# Side-chain swaps in an antibody Fv modelled against H-NS

The target was an H-NS histone family protein from Rhodobacterales, possibly just one domain of it.

Target sequence: MADIEYEKLSLQELELMQREVKKAIISYQNRQRKVAIERMTAVAKDMGFSSLSDVIGTQLPHRHHFDIQPIYRNPENPSQICGNRGRKPLWFKELLSRGYTIEQLRIENQK

Starting Fv: VH: QVQLVQSGAEVKKPGSSVKVSCKASGGSSDDNTISWVRQAPGQGLEWMGSITVQYDVPNYAQKFQGRVTITADESTSTAYMELSSLRSEDTAVYYCARTWKSAFAHWGQGTLVTVSS VL: DIQMTQSPSSVSASVGDRVTITCRASQGIEIWVNWYQQKPGKAPKLLIYAADRLHSGVPSRFSGSGSGTDFTLTISSLQPEDFATYYCQQSFRSFTFGQGTKVEIK

The two are predicted to dock like this:
Amino acid sequence: MADIEYEKLSLQELELMQREVKKAIISYQNRQRKVAIERMTAVAKDMGFSSLSDVIGTQLPHRHHFDIQPIYRNPENPSQICGNRGRKPLWFKELLSRGYTIEQLRIENQK
Amino acid sequence: QVQLVQSGAEVKKPGSSVKVSCKASGGSSDDNTISWVRQAPGQGLEWMGSITVQYDVPNYAQKFQGRVTITADESTSTAYMELSSLRSEDTAVYYCARTWKSAFAHWGQGTLVTVSS
Amino acid sequence: DIQMTQSPSSVSASVGDRVTITCRASQGIEIWVNWYQQKPGKAPKLLIYAADRLHSGVPSRFSGSGSGTDFTLTISSLQPEDFATYYCQQSFRSFTFGQGTKVEIK
């Protein structure tokens, strides 16, 4: 990191690096989410529950609810993310209705 | 291989409505946005509106807001465009197109709608 | 709505000539510009997407450039089959076509 001289790189090289860093950040967040679920599950079992779902007591019909990998992000509010599978959140549909394309909502096509 | 097949040509009177269908087959379903584009004789291309079929989200050009209704039936992979209060200047070829990477890579064959008194 | 202004409205050129068509957006649209070719009686055909990306099966003599508000389609060496009308289209927010440029072969 400290050895890279960004001022010597072309725009194309800088854009490639930015894209790769964005992908790495998402991968890191996904790994951390998985670890968090594993730890919470272990705690649930130590306390006499059979699963994390039993602790929550909610209707969690999807086995991947906590491990959804985001591929879409709201460019106007980066904290709003969603994955490729399942029902899309309201912000996703709102942006489509305002003229965004699905391709534009992909994280890989955002700055 | 994506194919878009449109309903046949129509002749309409002023003040009536027309509904054109566009059946999609083949290709991926991860971006199933269908757009409607018209072209009057000797004129350029004019985008009318779109619908993202899997989310039932329409989006209309300002010029056509209130006169055009775009709907879809996901079970039959068919989109519909209905234009009301027809006038002679609505005589055009109406195309449907499917979005690919924010571009119209796949086009229907076109449907001629003639509005005459 | 975003306006797309195309120029020239027509061009007459010889086989082998370099042809340049420009398109200007009424606001910044990043790289979300597409280019289409249309021959009489046929649906348009996608040539270029995302300003400079060549669509599959399109000859390499076609190229696109630009970002922001100013965009260019270039045909490096005009061929007889390139007689057509060309349209730019913004896809940044909704869609808007330019008015078209007719390319006629001398």

The site on the target combined helical residues (F92, K93, L96 to R98, I102 to Q104) with loop residues (N84, K88, G99 to T101, R106, N109). Binder residues carry a VH or VL prefix and are numbered sequentially along each chain; residues without a prefix belong to the target.

None of these antibodies was made or assayed, so every structure and effect on binding is a prediction. Each variant was built on, and compared with, the best design so far, called the incumbent.

## CDR-H2 and CDR-L3 along K93 to G99

The first swap, VH V57->M, was predicted to be harmful. In CDR-H2, valine had rested against the target's K93, L96 and S97, whereas methionine reached only K93. A compact, branched side chain probably suited this helical surface better than a long, flexible one. Valine stayed.

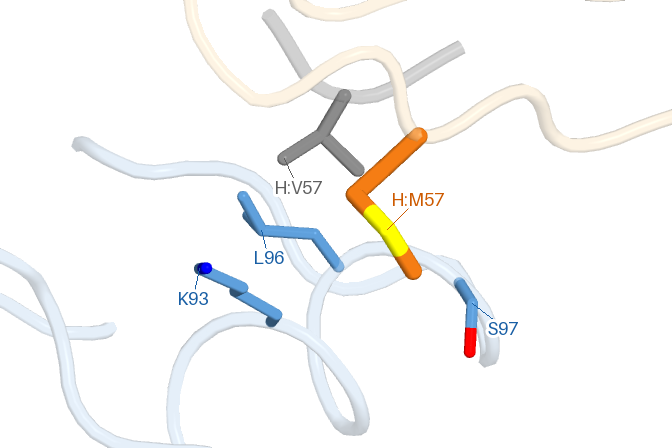
VH V57->M beside target K93, L96 and S97, with the old side chain gray, the new one orange and the target's residues blue. These views use one predicted model apiece and draw its polar contacts as dashes; the text follows the consensus of the predictions, so the two can differ.

With VL S94->Y in CDR-L3, predicted affinity rose. Serine had offered only a backbone-to-backbone hydrogen bond with G99. Tyrosine kept that bond and added packing against R98 and G99, plausibly because a broad ring can lie close over a glycine and along an arginine. Nearby, VH N59 gained a hydrogen bond to the L96 backbone and contact with S97. This variant became the incumbent.

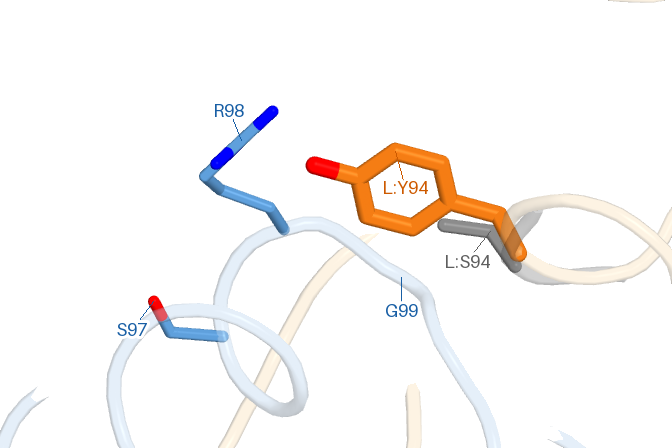
VL S94->Y with target S97, R98 and G99.

VH N59->I in CDR-H2 was predicted to be harmless. Isoleucine still touched S97 but could not make asparagine's hydrogen bond to the L96 backbone. Elsewhere, VH Y55 picked up L96, and the salt bridge from VH D30 to R106 disappeared. The gains and losses may have offset each other, and asparagine was retained.

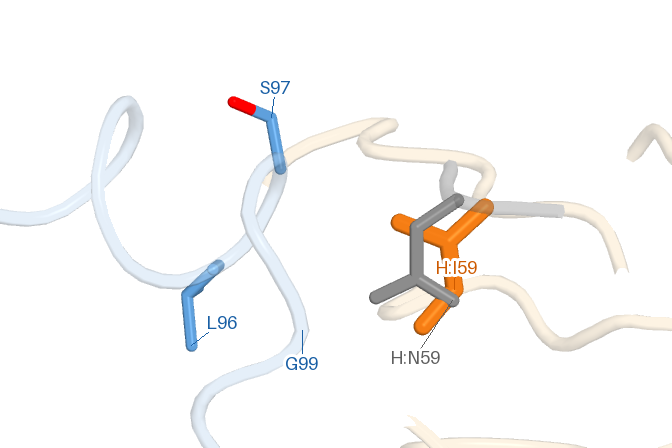
VH N59->I with target L96, S97 and G99.

## CDR-H3 and CDR-L3 around T101

Combining VH S102->L with VL F95->R made predicted affinity fall sharply. Both original residues had packed against T101, and the CDR-H3 serine had also hydrogen-bonded to it. The variant had no reliable bound structure from which to read new contacts. Losing a small hydroxyl or putting a charge in place of a ring could each have been costly, but their effects could not be separated. Neither swap was kept.

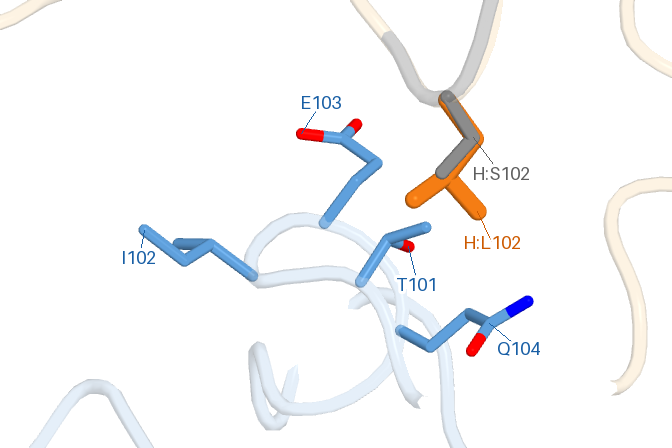
VH S102->L, with the variant overlaid on the earlier design's pose, near target T101, I102, E103 and Q104.

Predicted affinity was lower for VL S91->L. The backbone hydrogen bond to Q104 survived, leucine added contact with T101, and VL R93 now touched G99. However, VH K101 lost its salt bridge to E103. Extra hydrophobic bulk beside T101 may have disturbed the neighbouring loop, and the incumbent stood.

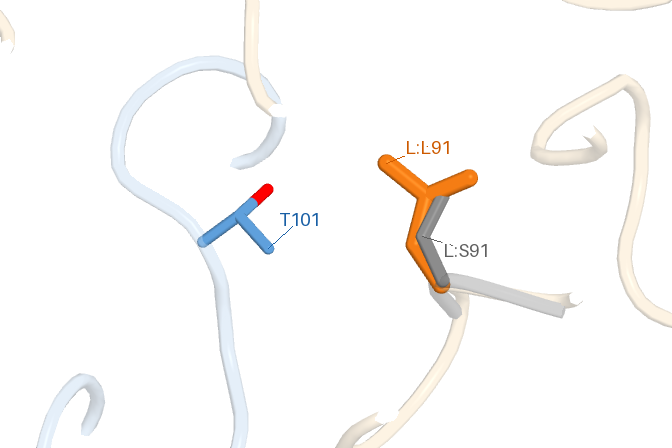
VL S91->L next to target T101.

## The VH loops facing R106, F92 and E103

VH D30->Y in CDR-H1 left predicted affinity about the same. Aspartate had formed a salt bridge with R106, while tyrosine found no lasting partner. That charge pair apparently contributed little, as is common when water can compete for both groups. The swap was not adopted.

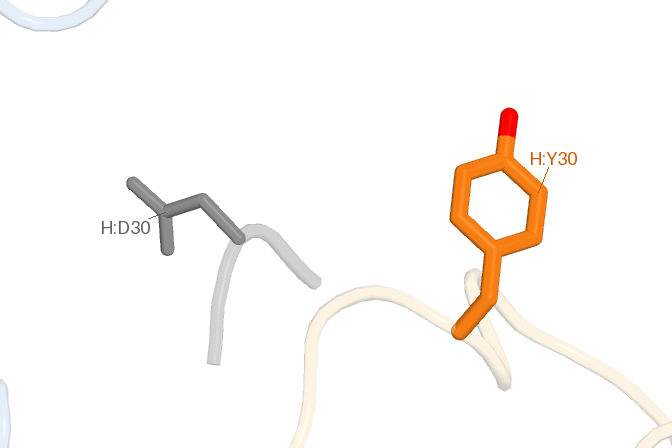
VH D30->Y, with the old binder overlaid on the new pose and no target residue close enough to draw.

The pair VH Y55->H and VL F95->G was predicted to be very harmful. In CDR-H2, tyrosine had covered K88, F92 and K93; histidine covered K88, F92 and L96. Glycine, having no side chain, gave up phenylalanine's contact with T101. VL R93 gained G99, but VH N59 lost L96 and S97, and VL Y94 lost R98. Removing the ring at T101 may have loosened this region, although neither swap was tried alone. Both were discarded.

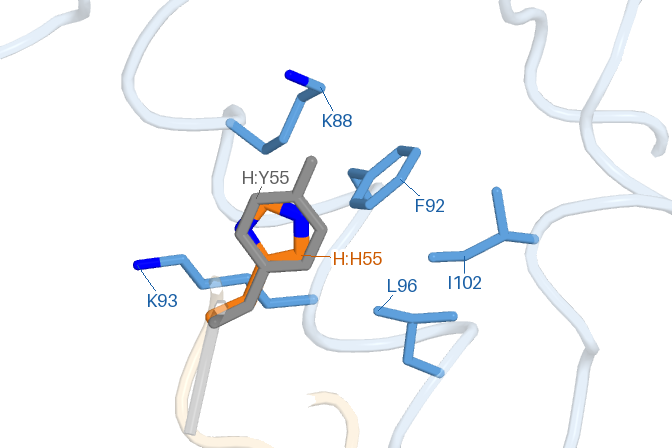
VH Y55->H with target K88, F92, K93, L96 and I102.

For VH D30->W, predicted affinity was essentially unchanged. Like tyrosine, tryptophan gave up the R106 salt bridge and made no stable contact in return. A larger ring evidently found nothing useful here, so aspartate remained.

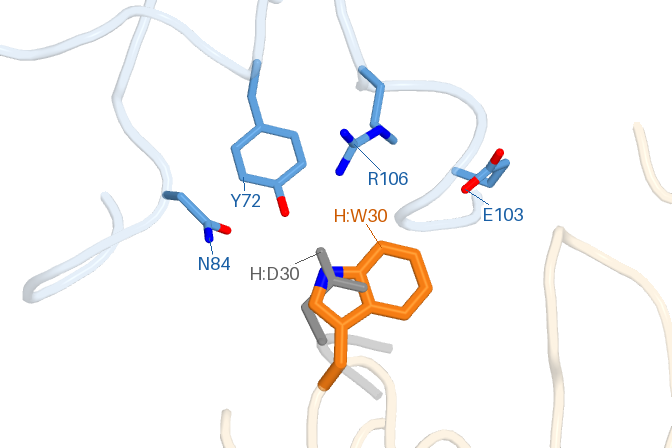
VH D30->W with target Y72, N84, E103 and R106.

Predicted affinity fell with VH K101->L in CDR-H3. Lysine had both lain against E103 and paired with its charge. Leucine only grazed it, and the bridge from VH D30 to R106 also went. A shorter, uncharged side chain seemed a poor partner for this glutamate, and lysine was kept.

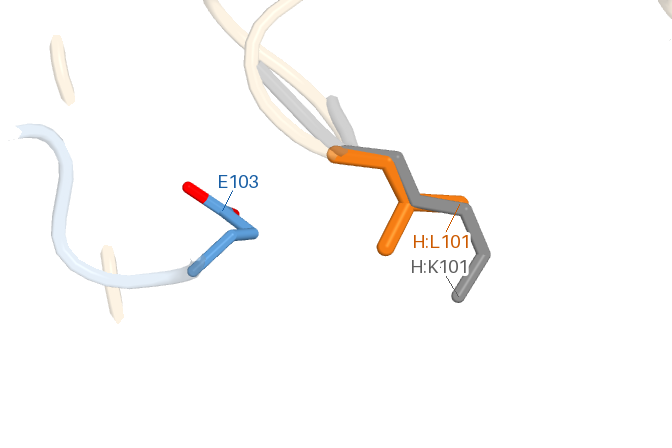
VH K101->L beside target E103, with the old binder overlaid on the new pose.

## CDR-L3 and CDR-H3 along Y100 to Q104

VL R93->N together with VL F95->L gave much lower predicted affinity. Arginine had hydrogen-bonded to and packed against Y100, while phenylalanine had covered T101. No trustworthy pose emerged for the variant. The shorter asparagine and the nonaromatic leucine may have failed to span this loop, but the loss could not be assigned to either. Both original residues stayed.

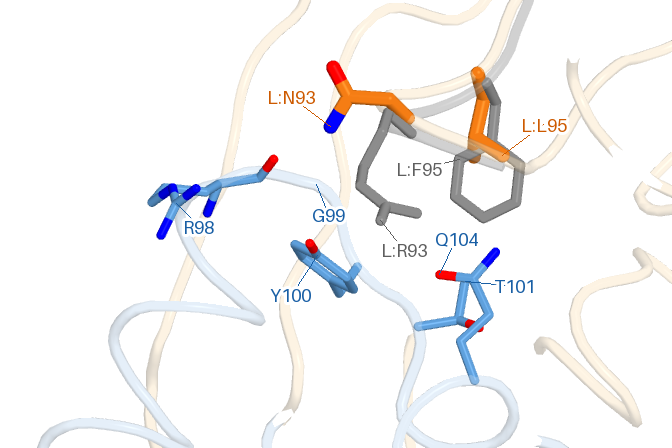
VL R93->N and VL F95->L, with the variant overlaid on the earlier design's pose, near target R98, G99, Y100, T101 and Q104.

VL S91->E was predicted to be harmless. The backbone bond to Q104 persisted while other contacts shifted. VH Y55 gained L96, VH S102 gained E103, and VL R93 formed a hydrogen bond to Q104. Meanwhile, VH T52 left L96, and the salt bridges to R106 and E103 both disappeared. Since this variant lost the E103 bridge at no net cost, that loss alone did not explain the leucine result at VL 91. The incumbent kept its serine.

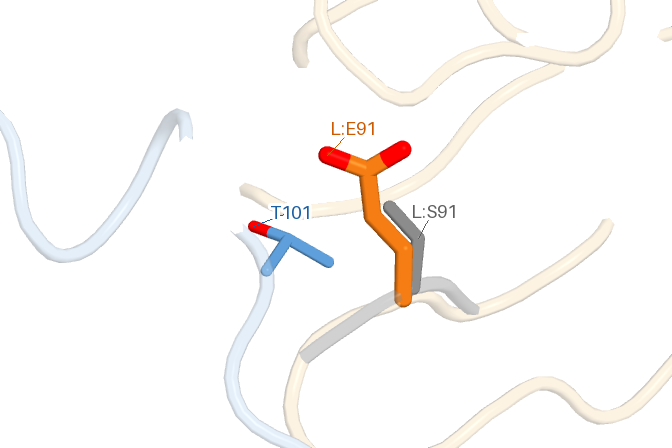
VL S91->E next to target T101, with the old binder overlaid on the new pose.

Predicted affinity fell steeply for VH K101->R plus VL F92->T. Arginine preserved the positive charge, yet made no salt bridge and hardly reached E103. Threonine maintained the backbone bond to Q104, and VL Y94 gained a hydrogen bond to the R98 backbone. These contacts did not fully explain so large a drop, and either swap could have contributed. Neither was carried forward.

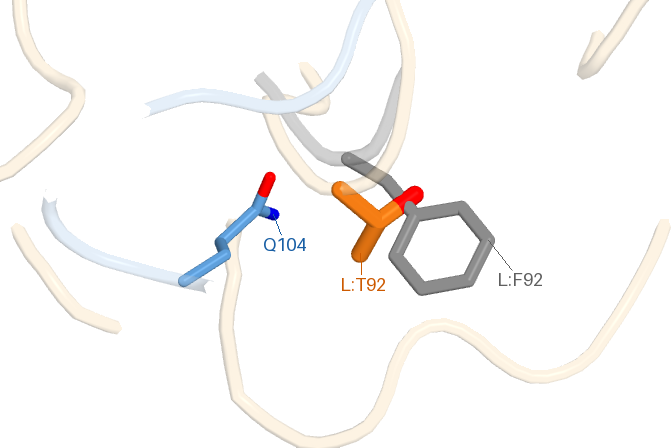
VL F92->T beside target Q104.

## CDR-H2 and its neighbours from K88 to G99

VH Y55->T was predicted to be harmless. Threonine retained tyrosine's contacts with K88, F92 and K93 and added L96, while VL Y94 gained a hydrogen bond to the S97 backbone. This patch apparently did not require an aromatic ring. With no clear gain, tyrosine stayed.

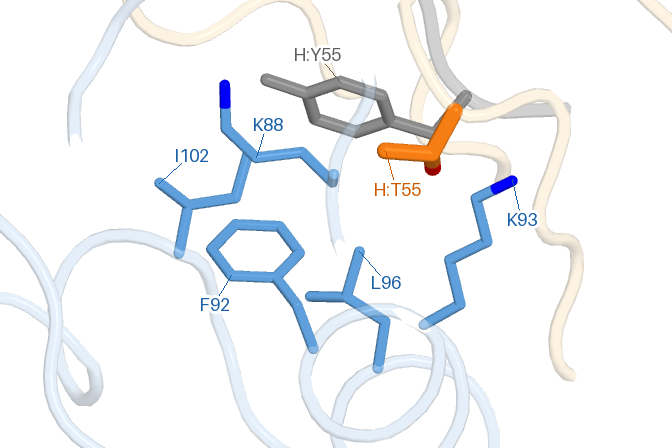
VH Y55->T with target K88, F92, K93, L96 and I102.

Predicted affinity was lower with VH V57->A and VL Y94->H together. Alanine only brushed K93, L96 and S97, where valine had packed. Histidine preserved the backbone bond and contact with G99 but lost R98, and the R106 salt bridge also went. Both smaller side chains covered less of the target, so either could have been responsible. The pair was dropped.

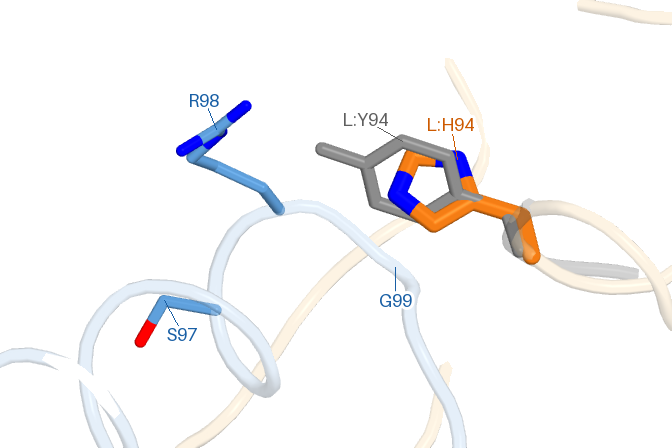
VL Y94->H with target S97, R98 and G99.

VH V57->I with VH A103->G was predicted to be helpful. Isoleucine lay against K93, L96 and S97 as valine had, and VH Y55 gained L96 while VH T52 lost it. In CDR-H3, neither alanine nor glycine made a persistent target contact. Isoleucine may have filled the helical surface more fully, or glycine may have let its loop settle; the pair did not reveal which. This variant became the incumbent.

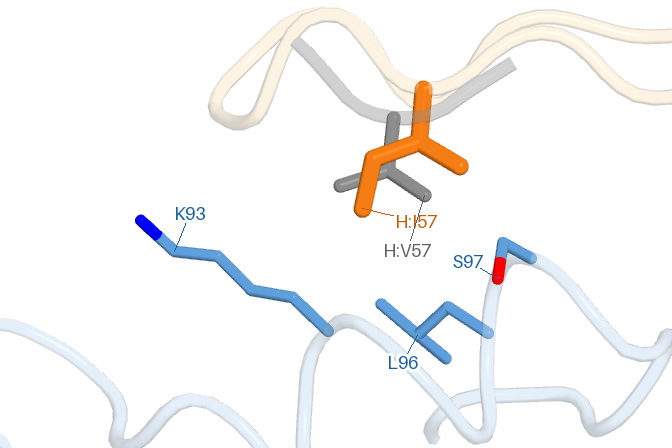
VH V57->I with target K93, L96 and S97.

## The whole interface

That last variant was the best overall, carrying VL S94->Y, VH V57->I and VH A103->G. Its predicted affinity was far higher than that of the starting Fv, though the modelled interface was only moderately certain.

Final Fv: VH: QVQLVQSGAEVKKPGSSVKVSCKASGGSSDDNTISWVRQAPGQGLEWMGSITVQYDIPNYAQKFQGRVTITADESTSTAYMELSSLRSEDTAVYYCARTWKSGFAHWGQGTLVTVSS VL: DIQMTQSPSSVSASVGDRVTITCRASQGIEIWVNWYQQKPGKAPKLLIYAADRLHSGVPSRFSGSGSGTDFTLTISSLQPEDFATYYCQQSFRYFTFGQGTKVEIK

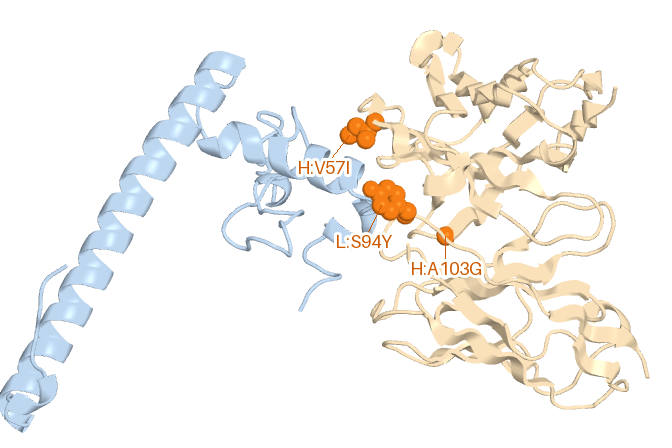
The final complex, with the target pale blue, the binder pale orange and side chains that differ from the start shown as orange spheres.

The predictions favored a binder covering the target from K93 to Q104. Tyrosine at VL 94, over R98 and G99, was the only gain traced to a single swap. At VH 57, branched valine or isoleucine suited K93, L96 and S97, whereas methionine was unfavorable and alanine appeared only in a losing pair. E103 was best served by lysine at VH 101.

Around Y100 and T101, the predictions favored retaining VL R93, VL F95 and VH S102, and along Q104, the backbone bonds of VL S91 and VL F92. Every variant that replaced VL F95 fared far worse, though each carried a second swap. VH 30, 55 and 59 each tolerated substitution without a clear benefit. The changes to avoid, on these predictions, were leucine at VL 91 or VH 101, a long flexible side chain at VH 57, and paired swaps that disturbed the contacts around T101 and E103.